# Swapping residues in a minibinder for SecA

The target is preprotein translocase subunit SecA from Bacillales.

Target sequence: MFAVHFMEKNMVILTQVLRDIPSIDDDLKIKGRKGKVINVQETEENGIQVQVEFEKVVDKSKTSVKDLGKKKRK

Starting binder: SMNIQIAASVVRELRKDPSRRVIREAVRFMRRQVRKYPASMMLNRFLRTLRRVERGRASIDDLQRIVDAEVLANQ

Predicted complex (target, then binder):
């Protein structure tokens, strides 16, 4: 079992425990966003950093208000 | 939080393959996580319950309940 840190640039966006390490060019979907594994790097015992390049789905009007996945309740 | 994500992810892996080998692998992994975050009451409880699952005295559902309780407490 590995702690796999999925990263967009220098930001961890998801951490999962996996028995199998992702490979470069693997397709994946994180929180509704499609992406591809572009790098896999082992950092510590059972710590894996996976760099993901996401598909561009950007609209200026959508990015100005809020990220829908942010439940701003409370 | 990362610790909630880790615990939830371990439960998911155990549901895929609840064999003794995978449970022991999860125990070793979770001992390392507790060592990194020794003050985390959720991780300590999760590891303790996971050891009970290893001994056949608890179930994977008991682990899920710990995760769910932590999610609820952080809302």
């Amino acid at each position: 079992m590995f702690a796999v840190h999925f990263m967009e640039k220098n930001m961890v966006i998801l951490t999962q425990v996996l028995r199998d390490i992702p490979s470069i060019d693997d397709d994946l979907k994180i929180k509704g966003r499609k992406g591809k594994v572009i790098n896999v790097q082992e950092t510590e015992e059972n710590g894996i950093q996976v760099q993901v390049e996401f598909e561009k789905v950007v609209d200026k009007s959508k990015t100005s208000v809020k990220d829908l996945g942010k439940k701003k309740r409370k | 939080s990362m610790n909630i994500q880790i615990a939830a992810s371990v439960v998911r892996e155990l549901r895929k393959d609840p064999s003794r080998r995978v449970i022991r692998e999860a125990v070793r992994f979770m001992r390392r996580q507790v060592r990194k975050y020794p003050a985390s009451m959720m991780l300590n409880r999760f590891l303790r319950t996971l050891r009970r699952v290893e001994r056949g005295r608890a179930s994977i559902d008991d682990l899920q309940r710990i995760v769910d309780a932590e999610v609820l407490a952080n809302q």

All structures and binding effects described here are computed rather than measured.

## Round 1: S9T

Q: The binder's Ser9, in helix 1, rests against target Gln16 and Val17 and hydrogen-bonds to the Val17 backbone. What does threonine do here?

A: It is predicted to be very damaging, and the starting design remains the running best. No reliable bound arrangement emerges. The added methyl group may fit poorly in this particular design.

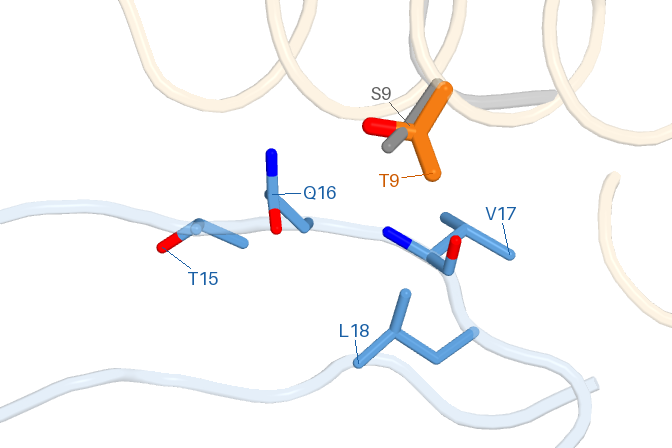
S9T laid onto the earlier design's pose, with the old side chain gray, the new one orange and target Thr15 through Leu18 blue. Here and below, any dashes link polar atoms that lie close in one sampled model; the text goes by what most predictions agree on, which may be fewer bonds.

## Round 2: R32N

Q: In binder helix 2, Arg32 only grazes target Met1, Glu45 and Asn46. How does a shorter, neutral asparagine fare?

A: The swap is predicted to be tolerated, but is not kept. Asn32 still brushes Glu45 and Asn46, suggesting that the arginine contributes little.

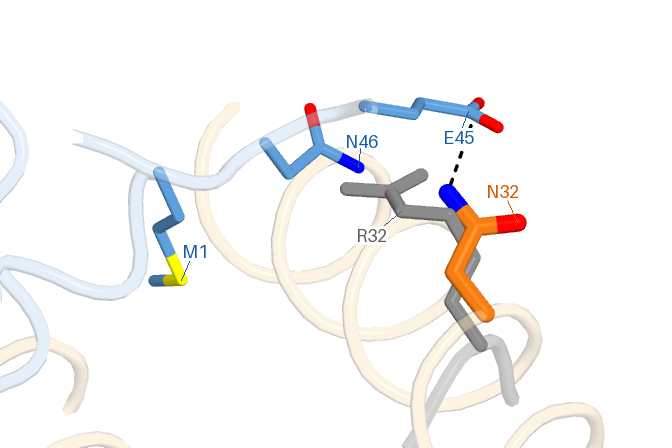
R32N beside target Met1, Glu45 and Asn46.

## Round 3: Q5W

Q: Gln5, in binder helix 1, hydrogen-bonds to the backbone of target Thr15. What happens with tryptophan?

A: Predicted binding is much weaker, so Gln5 stays. The variant cannot be placed with confidence, perhaps because a bulky ring cannot reproduce the flexible amide's hydrogen bond.

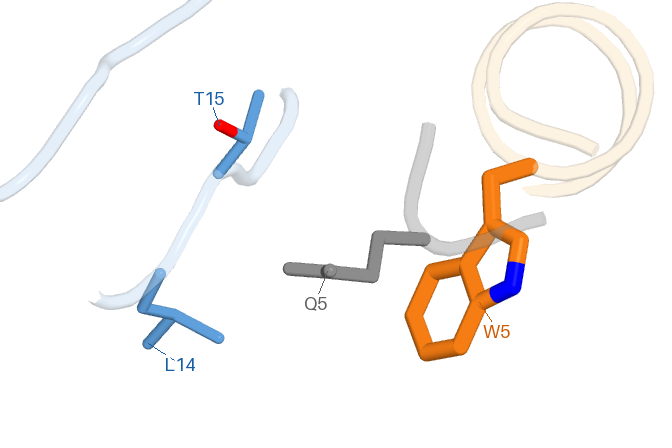
Q5W with target Leu14 and Thr15.

## Round 4: I6Y

Q: The binder's neighboring Ile6 lies against target Thr15 and Val17. How does tyrosine compare?

A: This is a predicted loss, and the swap is dropped. The binding position becomes uncertain. A long ring with a polar tip probably suits this patch less than compact, nonpolar isoleucine does.

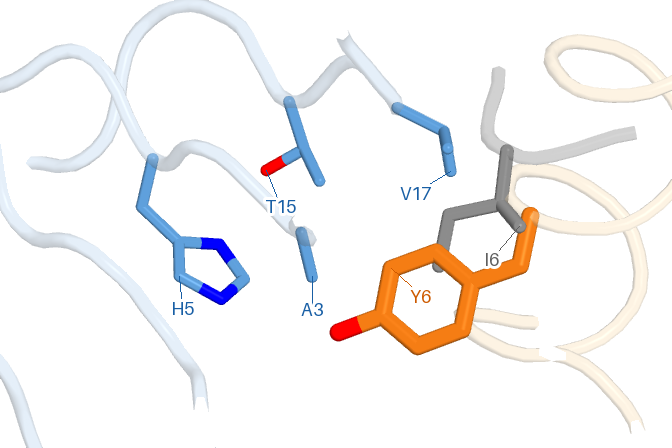
I6Y with target Ala3, His5, Thr15 and Val17.

## Round 5: F29M

Q: Phe29, in binder helix 2, covers target Met1, Phe2, Ala3 and Val17. What if methionine replaces it?

A: The swap is predicted to be harmless, though Phe29 stays. Methionine covers the same residues, suggesting that hydrophobic bulk matters more than aromaticity. Elsewhere, binder Arg12 gains a hydrogen bond to target Gln16, while binder Glu25 loses its salt bridge to target Arg19.

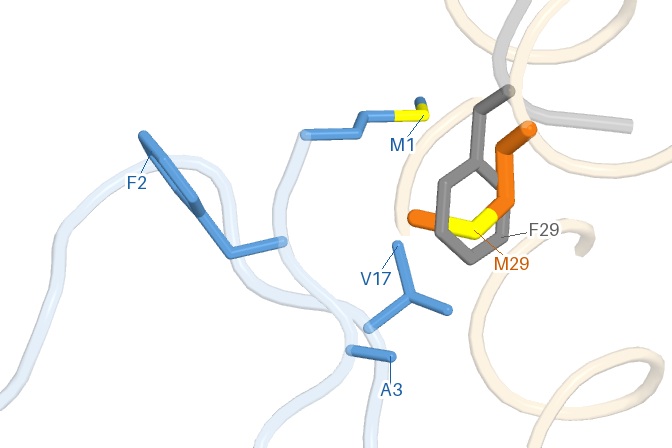
F29M with target Met1, Phe2, Ala3 and Val17.

## Round 6: R12P

Q: Arg12, in binder helix 1, makes only glancing contact with target Gln16. What does proline change?

A: It is predicted to be harmful and is discarded. No dependable complex results. Proline lacks the backbone hydrogen that helices use for bonding, so it likely distorts helix 1.

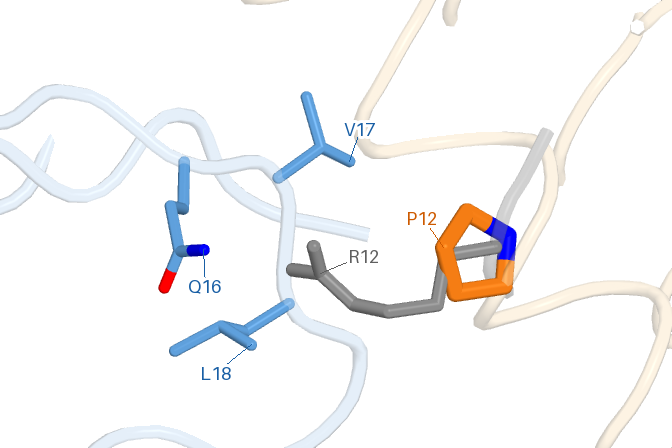
R12P near target Gln16, Val17 and Leu18.

## Round 7: V10L

Q: Val10, in binder helix 1, touches target Val17. What follows from lengthening it to leucine?

A: Predicted binding is stronger, and this becomes the running best. Leu10 keeps the Val17 contact and also reaches target Met1, probably filling the nonpolar space between them more completely.

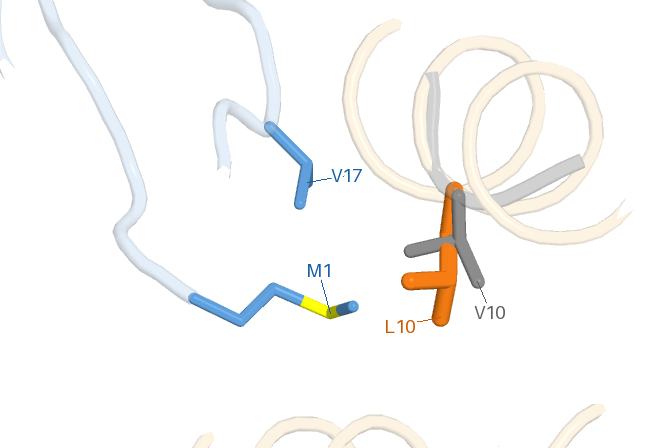
V10L with target Met1 and Val17.

## Round 8: Q5N/L10V/D17Y

Q: Binder Gln5 bonds to the target's Thr15 backbone, Leu10 touches target Met1 and Val17, and the binder's loop residue Asp17 forms a salt bridge with target Arg19. What if they become asparagine, valine and tyrosine?

A: The result is a large predicted loss, and none is kept. No trustworthy placement emerges. L10V reverses the previous gain, asparagine may fall short of Thr15, and tyrosine lacks aspartate's charge, but their effects cannot be separated.

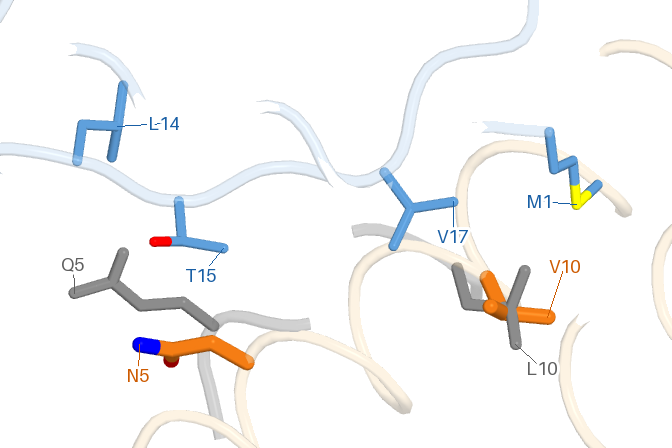
L10V and Q5N with target Met1, Leu14, Thr15 and Val17.

## Round 9: K36Y

Q: Lys36, in binder helix 2, skims target Glu44 and Glu45. How does tyrosine fare there?

A: Predicted binding is about the same, so the running best stands. Tyr36 hydrogen-bonds to the Glu44 backbone and leans on Glu45. These contacts may merely offset the loss of a positive charge near acidic residues.

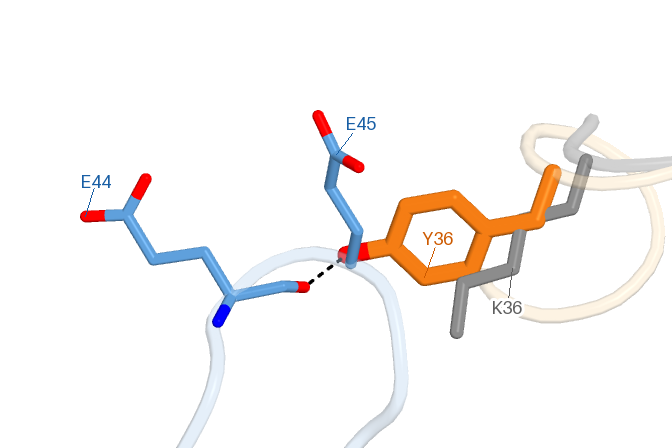
K36Y beside target Glu44 and Glu45.

## Round 10: S9E

Q: Binder Ser9 still sits against target Gln16 and Val17, bonding to the latter's backbone. What does glutamate do?

A: It is predicted to be damaging and is not kept. Glu9 touches both residues but loses the hydrogen bond. Binder Ile6 also leaves target Thr15 and Val17, and binder Arg32 replaces Glu25 in bonding to the target's Met1 backbone. The longer side chain seems to shift the interface.

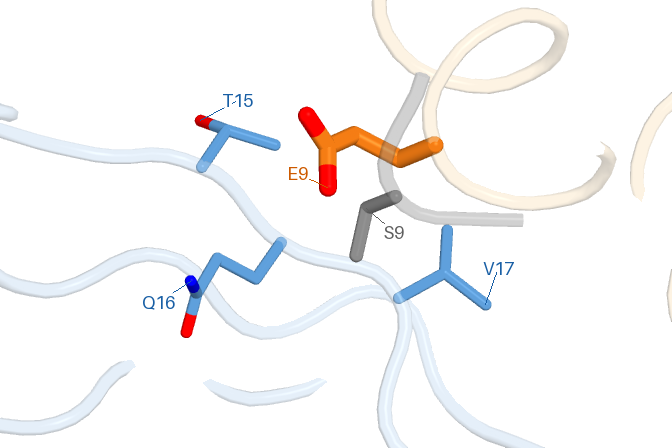
S9E with target Thr15, Gln16 and Val17.

## Round 11: K36H

Q: Binder Lys36 has only faint contact with target Glu44 and Glu45. What about histidine?

A: Histidine is predicted to be tolerated, with no advantage, so Lys36 stays. The ring rests on Glu45. As with tyrosine, extra contact here appears to matter little.

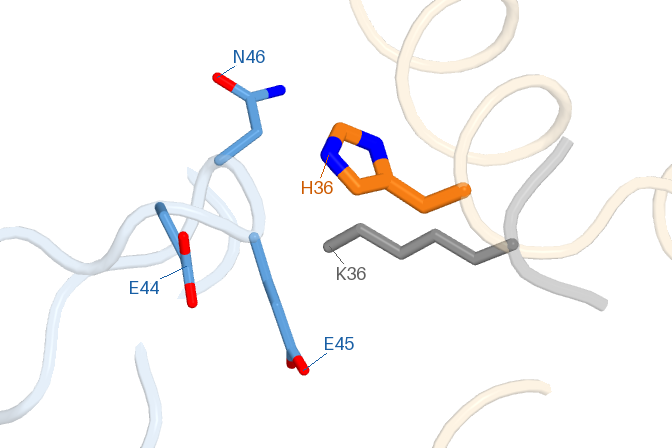
K36H near target Glu44, Glu45 and Asn46.

## Round 12: S9T/R32N/L43F

Q: Binder Ser9 contacts target Gln16 and Val17, Arg32 grazes target Met1, Glu45 and Asn46, and Leu43, in binder helix 3, has no lasting target contact. How do threonine, asparagine and phenylalanine fare together?

A: The combination is predicted to be advantageous and becomes the running best. Thr9 preserves serine's contacts, including the backbone bond. Asn32 hydrogen-bonds to Asn46 and the Glu45 backbone, while Phe43 makes no steady contact. Binder Arg12 now bonds to the target's Val17 backbone, and binder Glu13 settles against Val17.

In the starting design, S9T alone is a large predicted loss and R32N is neutral. Their effects therefore seem to depend on context, perhaps on Leu10 or Phe43, and no single swap can take the credit.

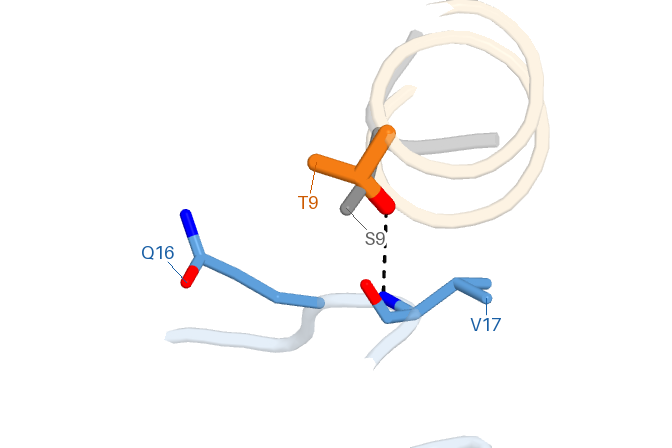
S9T with target Gln16 and Val17.

## Round 13: N3L

Q: Asn3, early in binder helix 1, has no persistent contact with the target. What does leucine do there?

A: It is predicted to be helpful and joins the running best. Leu3 makes no steady contact either, so contacts do not explain the result. Leucine's greater tendency to form helices may stabilize this segment.

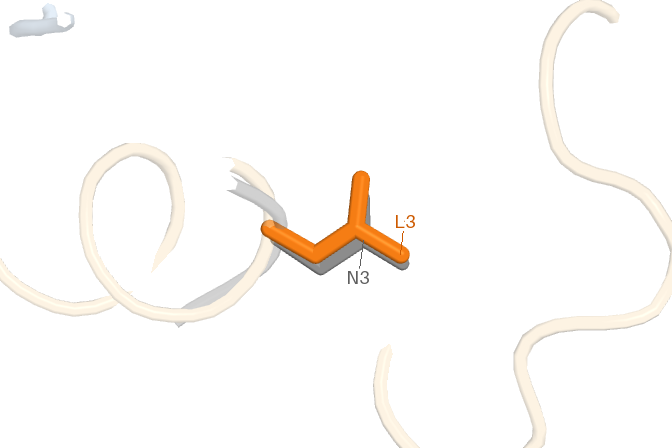
N3L with the old binder laid onto the new pose and no target residue close enough to draw.

## Round 14: L10Y/E25W/F29S

Q: Binder Leu10, Glu25 and Phe29 all touch target Met1, with Glu25 bonding to its backbone. Leu10 and Phe29 also meet target Val17, and Phe29 reaches target Phe2, Ala3 and Asn46. What if they become tyrosine, tryptophan and serine, in sequence order?

A: Predicted binding is far weaker, and the set is discarded. No convincing complex forms. Serine probably removes hydrophobic cover while the new rings crowd Met1, though no swap can be singled out.

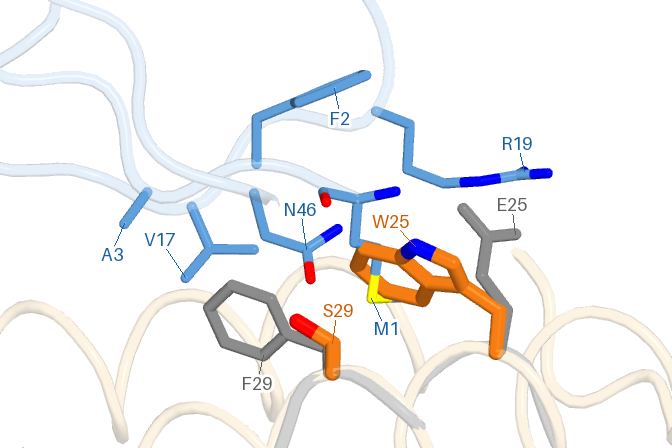
F29S and E25W laid onto the earlier design's pose, with target Met1, Phe2, Ala3, Val17, Arg19 and Asn46.

## Round 15: T9W

Q: Binder Thr9 lies against target Gln16 and Val17 and bonds to the Val17 backbone. How does tryptophan compare?

A: A large predicted loss follows, so Thr9 stays. The binder has no reliable placement, likely because the ring is too large to sit so near the target strand and has no hydroxyl to offer it.

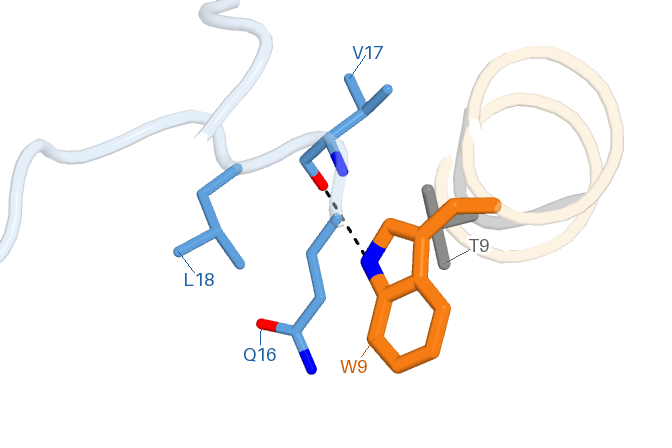
T9W with target Gln16, Val17 and Leu18.

## Round 16: V22N

Q: Val22, in binder helix 2, scarcely reaches target Met1 and Arg19. What does polar asparagine bring?

A: It is predicted to be very harmful and is dropped. Asn22 gains a hydrogen bond to Arg19, but binder Asp17 loses its salt bridge to that residue. Binder Arg12 and Glu13 also lose their contacts with target Val17. The new bond may compete with a more favorable arrangement.

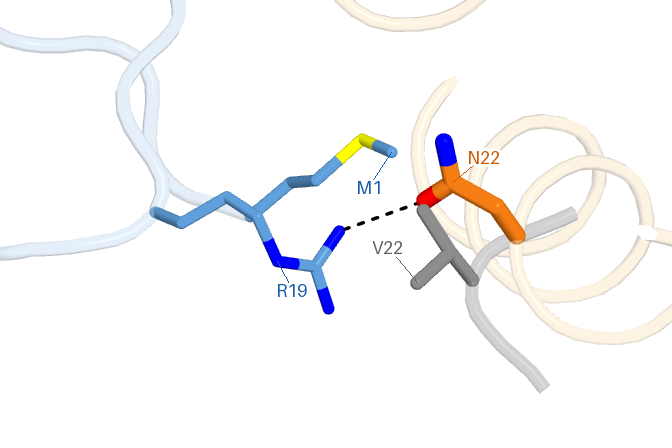
V22N beside target Met1 and Arg19.

## Round 17: E25F

Q: Glu25, in binder helix 2, rests on target Met1 and hydrogen-bonds to its backbone. What happens with phenylalanine?

A: Predicted binding is much weaker, and Glu25 stays. The bound position is uncertain. Phenylalanine cannot make the side-chain hydrogen bond, which may be what holds this part of the helix in place.

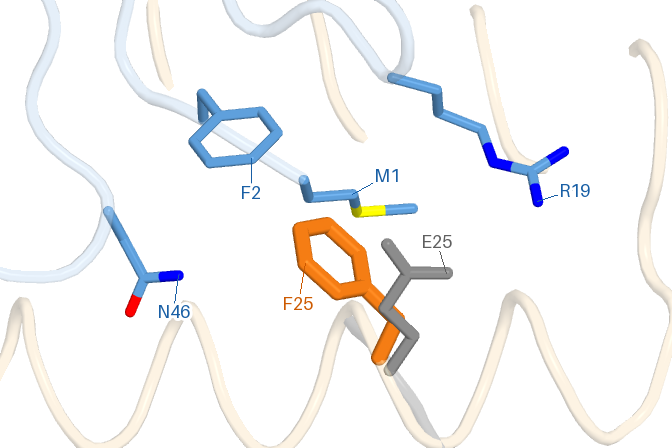
E25F laid onto the earlier design's pose, with target Met1, Phe2, Arg19 and Asn46.

## What this target wants from a binder

The overall best design comes from round 13 and carries N3L/S9T/V10L/R32N/L43F. Its interface is confidently modelled, and its predicted binding is much stronger than the starting design's.

Final binder: SMLIQIAATLVRELRKDPSRRVIREAVRFMRNQVRKYPASMMFNRFLRTLRRVERGRASIDDLQRIVDAEVLANQ

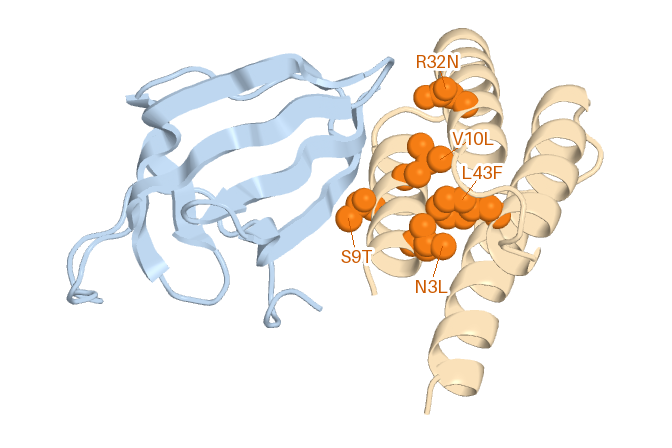
The final complex, with the target pale blue, the binder pale orange and the side chains that differ from the start as orange spheres.

The predictions favor a binder whose first helix follows the target strand from Thr15 to Val17 and hydrogen-bonds to its backbone through Gln5, Thr9 and Arg12. Position 9 suits a small hydroxyl side chain, with the choice of serine or threonine depending on the rest of the design.

They also favor nonpolar cover over target Met1 and Val17, supplied by binder Ile6, Leu10, Ala26 and phenylalanine or methionine at position 29. Around this patch, binder Glu25 bonds to the Met1 backbone, Asp17 pairs with target Arg19, and Asn32 bonds to target Glu45 and Asn46. Binder Lys36 forms a salt bridge with target Glu44 in the final model, although an earlier design tolerates tyrosine or histidine there. Away from the interface, leucine is favored over asparagine at position 3.

The predictions argue against aromatic rings at binder positions 5, 6, 9 and 25, glutamate at 9, proline at 12 and asparagine at 22, where a new hydrogen bond comes at the expense of existing contacts.